# Fitting a helical minibinder to a bacterial DUF1203 protein

The surface this binder covers is part strand and part loop. The target, a bacterial DUF1203 domain-containing protein, presents V103, R105 and the stretch from A116 to L118 on its strands. Nearby, a loop carrying S99 and H100 leads into M101, and another loop displays F144, A145, A146 and Y147. R44 adds a positive charge to the site.

Target sequence: MITITPVRPDFLAKARQAGLDDQNQPVEHLIAEGGEPCRDTLRRAQPGEKLILGSYCPFSRPGPYKEYGPIFIQAEPADTPPDLTRLPTRASTGPAYLSHMFVLRAYRENETIATAGLVSTDNAQAVLEQFFTDPEVHFVLARFAAYGCYALRLDREITGK

The binder is a helical miniprotein of 63 residues.

Starting binder sequence: PKEYIAKVLPQLPPKVRKVLEHILEVNPALEEEIPEDFTVEEAELVYEVFKEENPGDYRRLFE

Folding the sequences together gives this model.
């Protein structure tokens, strides 16, 4: 099984409490216009919601593929947690967090790129499972198709050692 | 652009082509992620997601 990680809890705490992002820069505070992808909830923001925009690094090691990129989160913890049981490709109203097409980028344990592909919401699960059949694939990042921003992280479920 | 992407571009409706060309300019990594069997239908889906995620940029692109 595959584990979904929205955003690191320590990023959320630092951004909300200290006002600093992963580059130790002041975060930006804004009022949602609507549709902003919030990485803590795996949902699109409604107009009027208070958001934080900050630089996030989904990598843990130095290396040539380490990167920082902008993410939105809710300024306050949401009442409803994200659904981590499936890819967020459906929503009850409006566009899903991951809609139409998006990118899956697979990484090795040393955080180099193993493979990648632009997927549809229809074939994403199958491609993701195909990627994890390769023992070199350690984790996968989902990224938004237009500008390539971080969407969520996918890890192979650990069933013990 | 890669040959299999270049084959799709002339087949696209003008707005879809303009958006896809813009995306490839500002996010060149996407070119490496597009599969060899990329279709007009898939390009239209990328266009739709761009409109949803970047409505302001969409409007500016067509002013």
């Amino acid at each position: 099984m595959i584990t979904i990680t929205p955003v690191r809890p320590d990023f959320l705490a630092k951004a909300r409490q200290a006002g600093l992002d992963d580059q130790n820069q002041p975060v930006e505070h804004l009022i949602a216009e609507g549709g902003e992808p919030c990485r803590d909830t795996l949902r699109r923001a409604q107009p009027g919601e208070k958001l934080i925009l900050g630089s996030y690094c989904p990598f843990s090691r130095p290396g040539p593929y380490k990167e920082y990129g902008p993410i939105f989160i809710q300024a306050e913890p949401a009442d409803t947690p994200p659904d981590l049981t499936r890819l967020p490709t459906r929503a009850s109203t409006g566009p899903a967090y991951l809609s139409h097409m998006f990118v899956l980028r697979a990484y090795r344990e040393n955080e180099t790129i193993a493979t990648a592909g632009l997927v549809s919401t229809d074939n994403a699960q199958a491609v993701l499972e195909q990627f994890f059949t390769d023992p070199e694939v350690h984790f996968v990042l989902a990224r938004f198709a237009a500008y390539g921003c971080y969407a969520l992280r996918l890890d192979r479920e650990i069933t013990g050692k | 652009p890669k040959e299999y992407i270049a084959k799709v571009l002339p087949q696209l409706p003008p707005k879809v082509r303009k958006v896809l060309e813009h995306i490839l300019e500002v996010n060149p990594a996407l070119e490496e992620e597009i599969p060899e069997d990329f279709t007009v239908e898939e390009a239209e889906l990328v266009y739709e997601v761009f409109k949803e995620e970047n409505p302001g940029d969409y409007r500016r692109l067509f002013e």

All structures and outcomes here are computed predictions, and none comes from a laboratory measurement. Each candidate makes one or more substitutions in the working design, the best binder so far, and is compared with it.

## Helix 4 and its surroundings

The first candidate is L45M. The binder's L45 sits on helix 4, resting against the target's H100 and M101. The score is essentially unchanged, so leucine stays. Methionine reaches the same residues, while elsewhere the binder's E52 meets target P95 and its F38 leaves target L118. A flexible hydrophobic chain of similar size seems to do the same job.

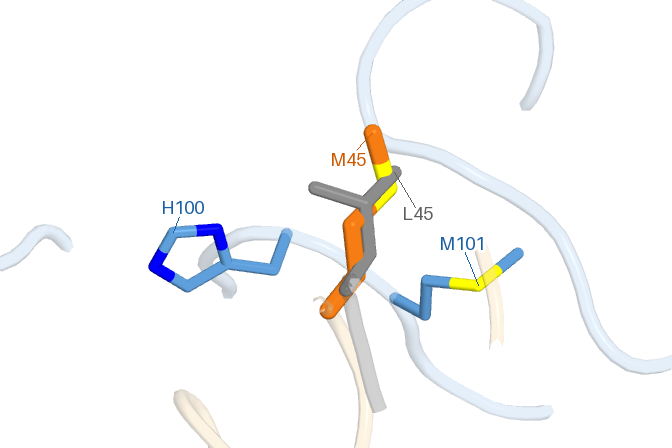
L45M beside target H100 and M101, with the old side chain in gray, the new one in orange and target residues in blue. Dashes in these pictures mark polar contacts in a single prediction; the text follows the consensus of the predictions, so the two can differ.

One turn along the helix, V49S replaces a valine that leans on the target's H100. This candidate is superior by the score and becomes the working design. The serine hydrogen-bonds to the backbone of target S99 and M101, and the binder's V46 now also touches target L118. The likely explanation is that this loop exposes polar backbone groups, which a small hydroxyl can satisfy and valine can only cover.

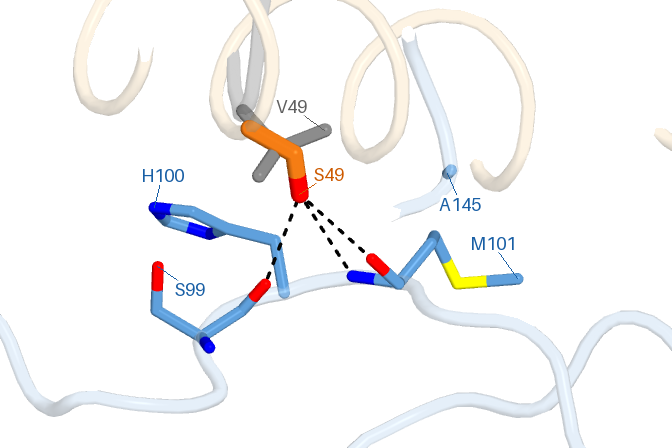
V49S with target S99, H100, M101 and A145.

G56H adds a side chain on helix 5, where the glycine has no lasting contact with the target. The predicted effect is neutral, and the substitution is set aside. Histidine finds no steady partner either, which probably explains why so little changes.

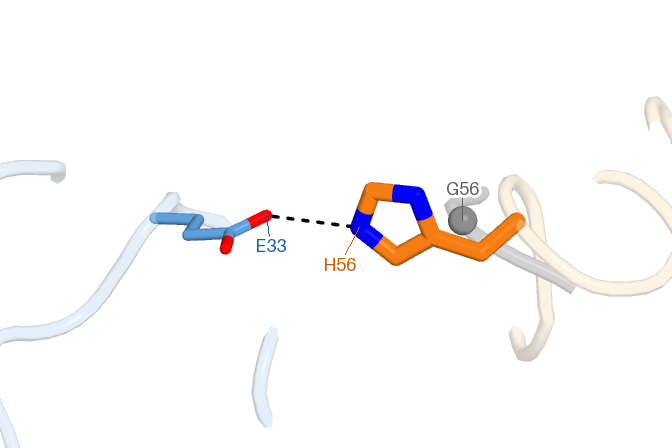
G56H and the target's E33.

L45F returns to the leucine lying against target H100 and M101. Here the predicted effect is negative, and leucine is retained. Phenylalanine keeps M101 but loses H100, and a new salt bridge between binder R59 and target E33 does not make up the difference. Since methionine keeps both partners, the rigid ring may simply be the wrong shape to span them.

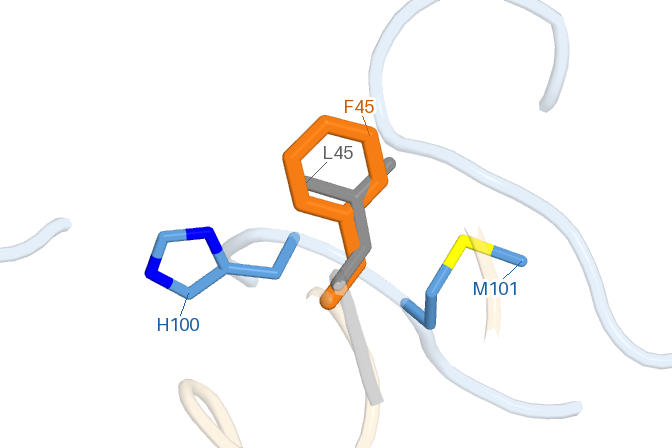
L45F next to target H100 and M101.

## Helix 2 at Y147

On helix 2, H22F swaps out a histidine that hydrogen-bonds to the target's Y147. By the score the result is superior, and F22 joins S49 in the working design. The phenylalanine lies against the tyrosine. Helix 4 adjusts too: S49, E52 and E53 gain packing with target H100, P95 and R44 respectively, while E53 leaves F144. Covering the tyrosine with a nonpolar ring plausibly offers more than a hydrogen bond that water could also supply.

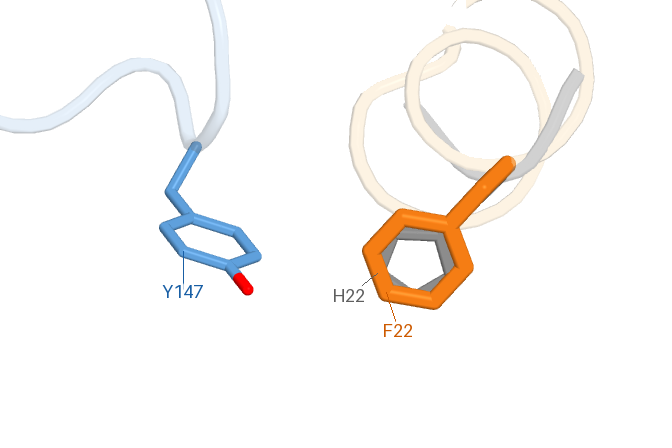
H22F against target Y147.

## The rim of the interface

Y4F/E48Q/G56H changes three helices at once. The binder's Y4, on helix 1, and G56 have no steady target contact, while E48, on helix 4, rests against target H100. The combination is inferior by the score and is dropped. F4 still has no partner, Q48 stays on H100, and H56 just grazes target E33. Elsewhere, binder L30 gains the contact with target L118 that V46 loses, and E53 hydrogen-bonds to target S99. These shifts offer no clear explanation, and this candidate cannot assign blame to any one substitution.

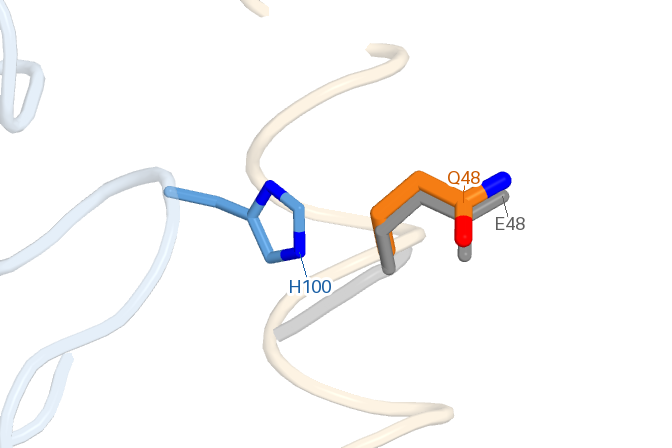
The E48Q part of the combination, with target H100.

E48Q alone removes the charge from the glutamate lying against target H100. The score is about level, and the working design keeps E48. Glutamine holds the same contact, although binder S49 no longer packs against H100. The negative charge appears dispensable here.

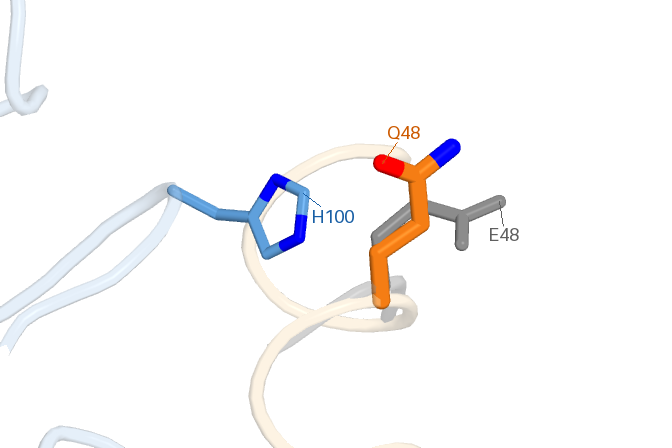
E48Q alone, beside target H100.

G56H is now tried in the design containing F22, where the glycine again has no steady partner. Once more the predicted effect is negligible, and glycine remains. The histidine makes no lasting target contact. With E48Q and G56H each neutral alone, the earlier setback may stem from Y4F or from the substitutions acting together.

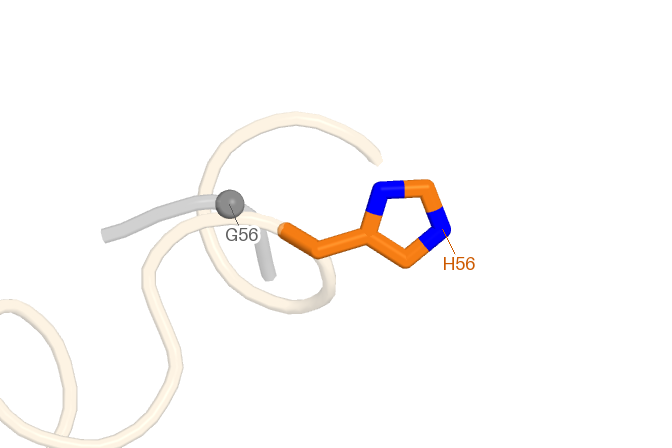
G56H, with no target residue near enough to be drawn.

E48Q/G56H/L61Y combines the same pair with a substitution on helix 5. Of the original residues, E48 touches target H100, while G56 and L61 have no regular target partner. The predicted effect is positive, and all three substitutions are carried forward. Q48 remains on H100 and H56 brushes target E33, but Y61 makes no steady target contact. Binder E52 gains packing against H100 as S49 loses it. The contacts do not readily explain the gain, and because L61Y is never tested alone, the credit belongs to the set.

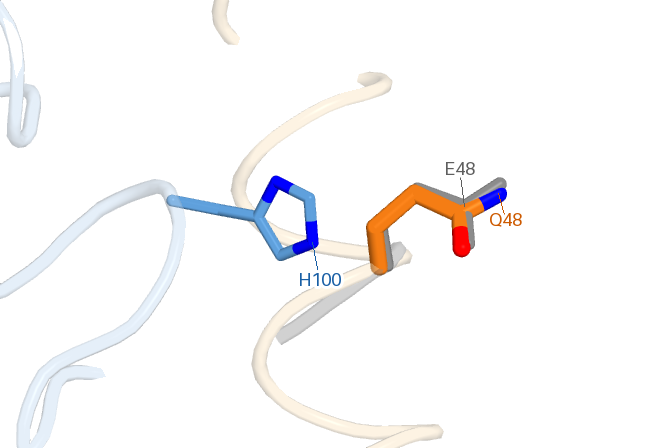
E48Q and target H100 in the candidate that also carries G56H and L61Y.

## Around the A145 to Y147 loop

N27S/F50T/D57Y alters three binder residues that converge on one target loop. N27, in the turn after helix 2, hydrogen-bonds to the backbone of A145 and A146 and lies against Y147. F50, on helix 4, covers A146 and Y147, and D57, on helix 5, hydrogen-bonds to Y147.

This candidate is far inferior by the score and is discarded. The prediction no longer places the binder with confidence, so there are no new contacts to interpret. Serine may be too short to reach the backbone, threonine removes a broad hydrophobic face, and tyrosine puts bulk where a compact acceptor sat. Their separate contributions are unknown.

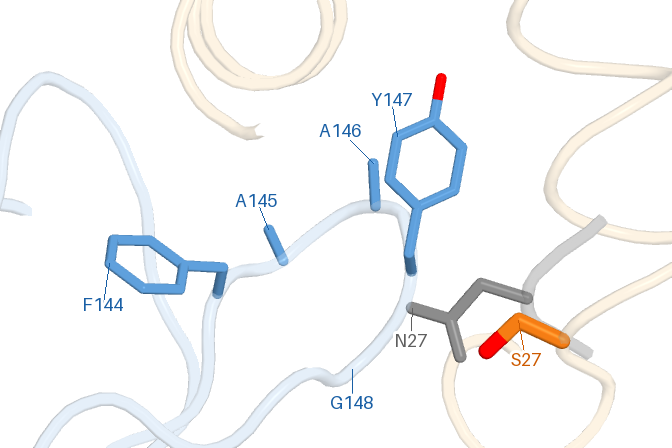
N27S with the target loop from F144 to G148.

## The strands and the neighbouring loop

E33L replaces the binder's own E33, on helix 3. This glutamate lies along target V103, A116 and G117, forms a salt bridge with R105, and makes a backbone-to-backbone hydrogen bond with L118. The substitution has a negative predicted effect and is not kept.

Leucine retains only V103 and A116. Binder L30 picks up target L118, but V46 loses it, and N27 stops packing against target Y147. Glutamate probably suits this spot because its carbon chain covers the nonpolar residues while its charged tip reaches the arginine. Leucine can mimic only the nonpolar part.

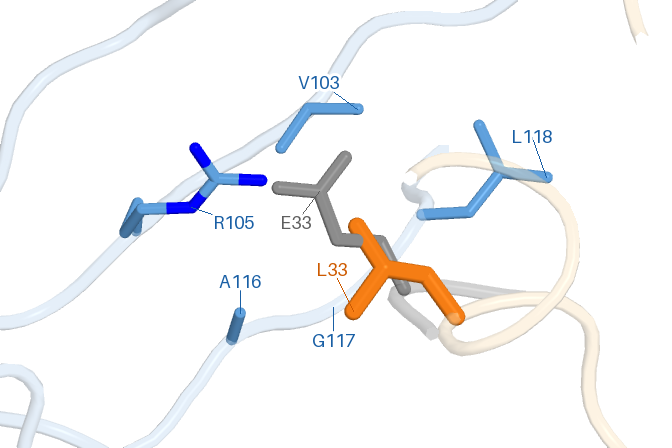
Binder E33L over target V103, R105, A116, G117 and L118.

I23L rearranges the branching of a helix 2 side chain that sits against target A146. The score rates it inferior, so isoleucine stays. Leucine still touches A146, and the contacts alone do not account for the loss. Isoleucine's shape may fit more snugly against the small alanine or within the binder itself.

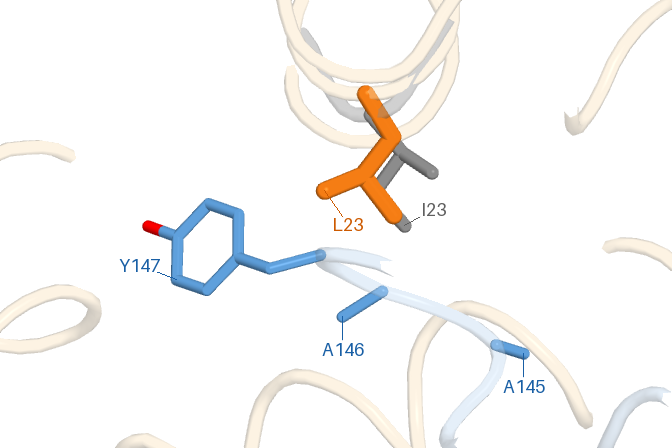
I23L facing target A145, A146 and Y147.

I23V/L30N/E33A trims or polarizes three binder positions. I23 contacts target A146, L30 on helix 3 lightly brushes V103, L118 and A145, and E33 engages the strands and R105. The predicted effect is strongly negative, and the candidate is rejected. No reliable bound arrangement emerges. Losing nonpolar bulk along with the salt bridge is a plausible cause, though the damage cannot be divided among the substitutions.

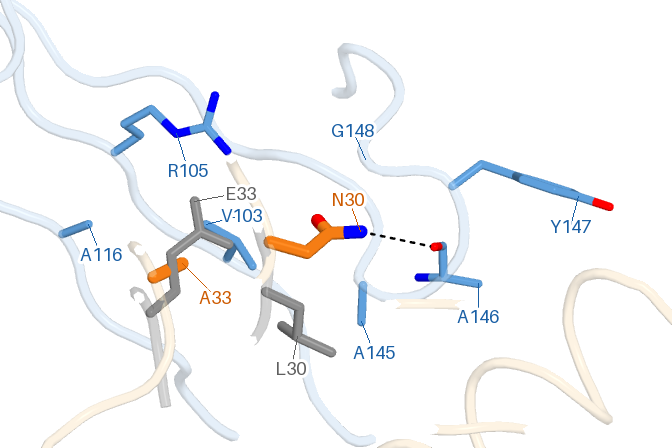
E33A and L30N with target V103, R105, A116 and A145 to G148.

## The H100 and Y147 loops

E52G removes a helix 4 side chain that hydrogen-bonds to target S99 and H100 and also lies against H100. By the score it is far inferior, and E52 is retained. The binder's position becomes uncertain. Glycine cannot supply those side-chain interactions, and its flexibility may also loosen the helix.

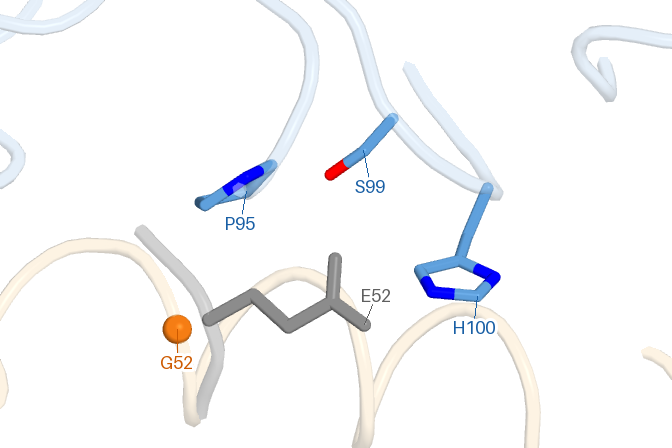
E52G, laid onto the earlier design's pose, with target P95, S99 and H100.

F22I exchanges the binder ring resting on target Y147 for a branched aliphatic group. The predicted effect is negative, leaving phenylalanine in place. Isoleucine makes no steady target contact, and binder V46 loses target L118. Hydrophobicity alone appears insufficient: histidine and phenylalanine both reach the tyrosine, and the nonpolar ring fares best.

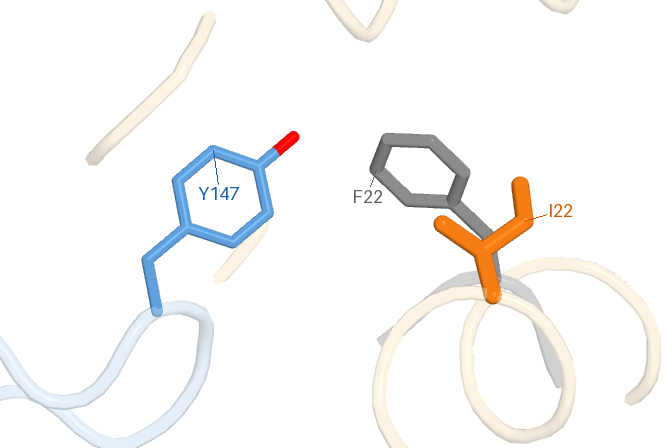
F22I near target Y147.

E52M puts a long, nonpolar chain in place of the glutamate hydrogen-bonded to target S99 and H100. The candidate is inferior by a wide margin on the score and is not adopted. Methionine settles against target P95 and S99, with neither the hydrogen bonds nor the H100 contact, and binder E53 loses its packing against target R44. Methionine has length and suits helices, so its result, together with glycine's, suggests that the polar tip is what matters.

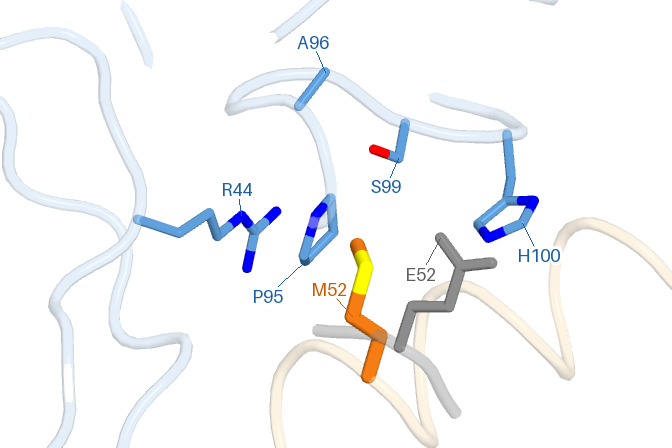
E52M among target R44, P95, A96, S99 and H100.

## What this target wants

The best design overall carries H22F/E48Q/V49S/G56H/L61Y. It is far superior to the starting binder by the score, and its interface is predicted with confidence.

Final binder sequence: PKEYIAKVLPQLPPKVRKVLEFILEVNPALEEEIPEDFTVEEAELVYQSFKEENPHDYRRYFE

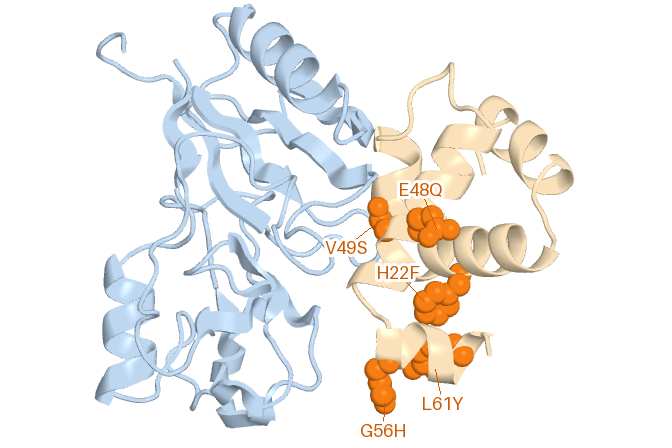
The whole final complex, with the target in pale blue, the binder in pale orange and side chains that differ from the start as orange spheres.

At the target's S99 to M101 stretch, the predictions favor precise polar contacts: a small hydroxyl at binder position 49 for the backbone, and glutamate at 52 for S99 and H100. Leucine or methionine fits at 45, while 48 accepts glutamate or glutamine. Nearby, binder E53 pairs with target R44, although that position is never varied.

Around target A146 and Y147, they favor a nonpolar aromatic ring at binder position 22 and isoleucine at 23, with N27, F50 and D57 supported as a group. On the strands, they favor glutamate at binder position 33, which combines nonpolar contact with a salt bridge to target R105. H56 and Y61 have support only in combination with Q48.

The predictions argue against phenylalanine at 45, isoleucine at 22 and leucine at 23, and against changing several loop or strand contacts at once. They also disfavor trading the glutamates at 33 and 52 for nonpolar side chains, with especially large losses when 52 gives up its hydrogen bonds.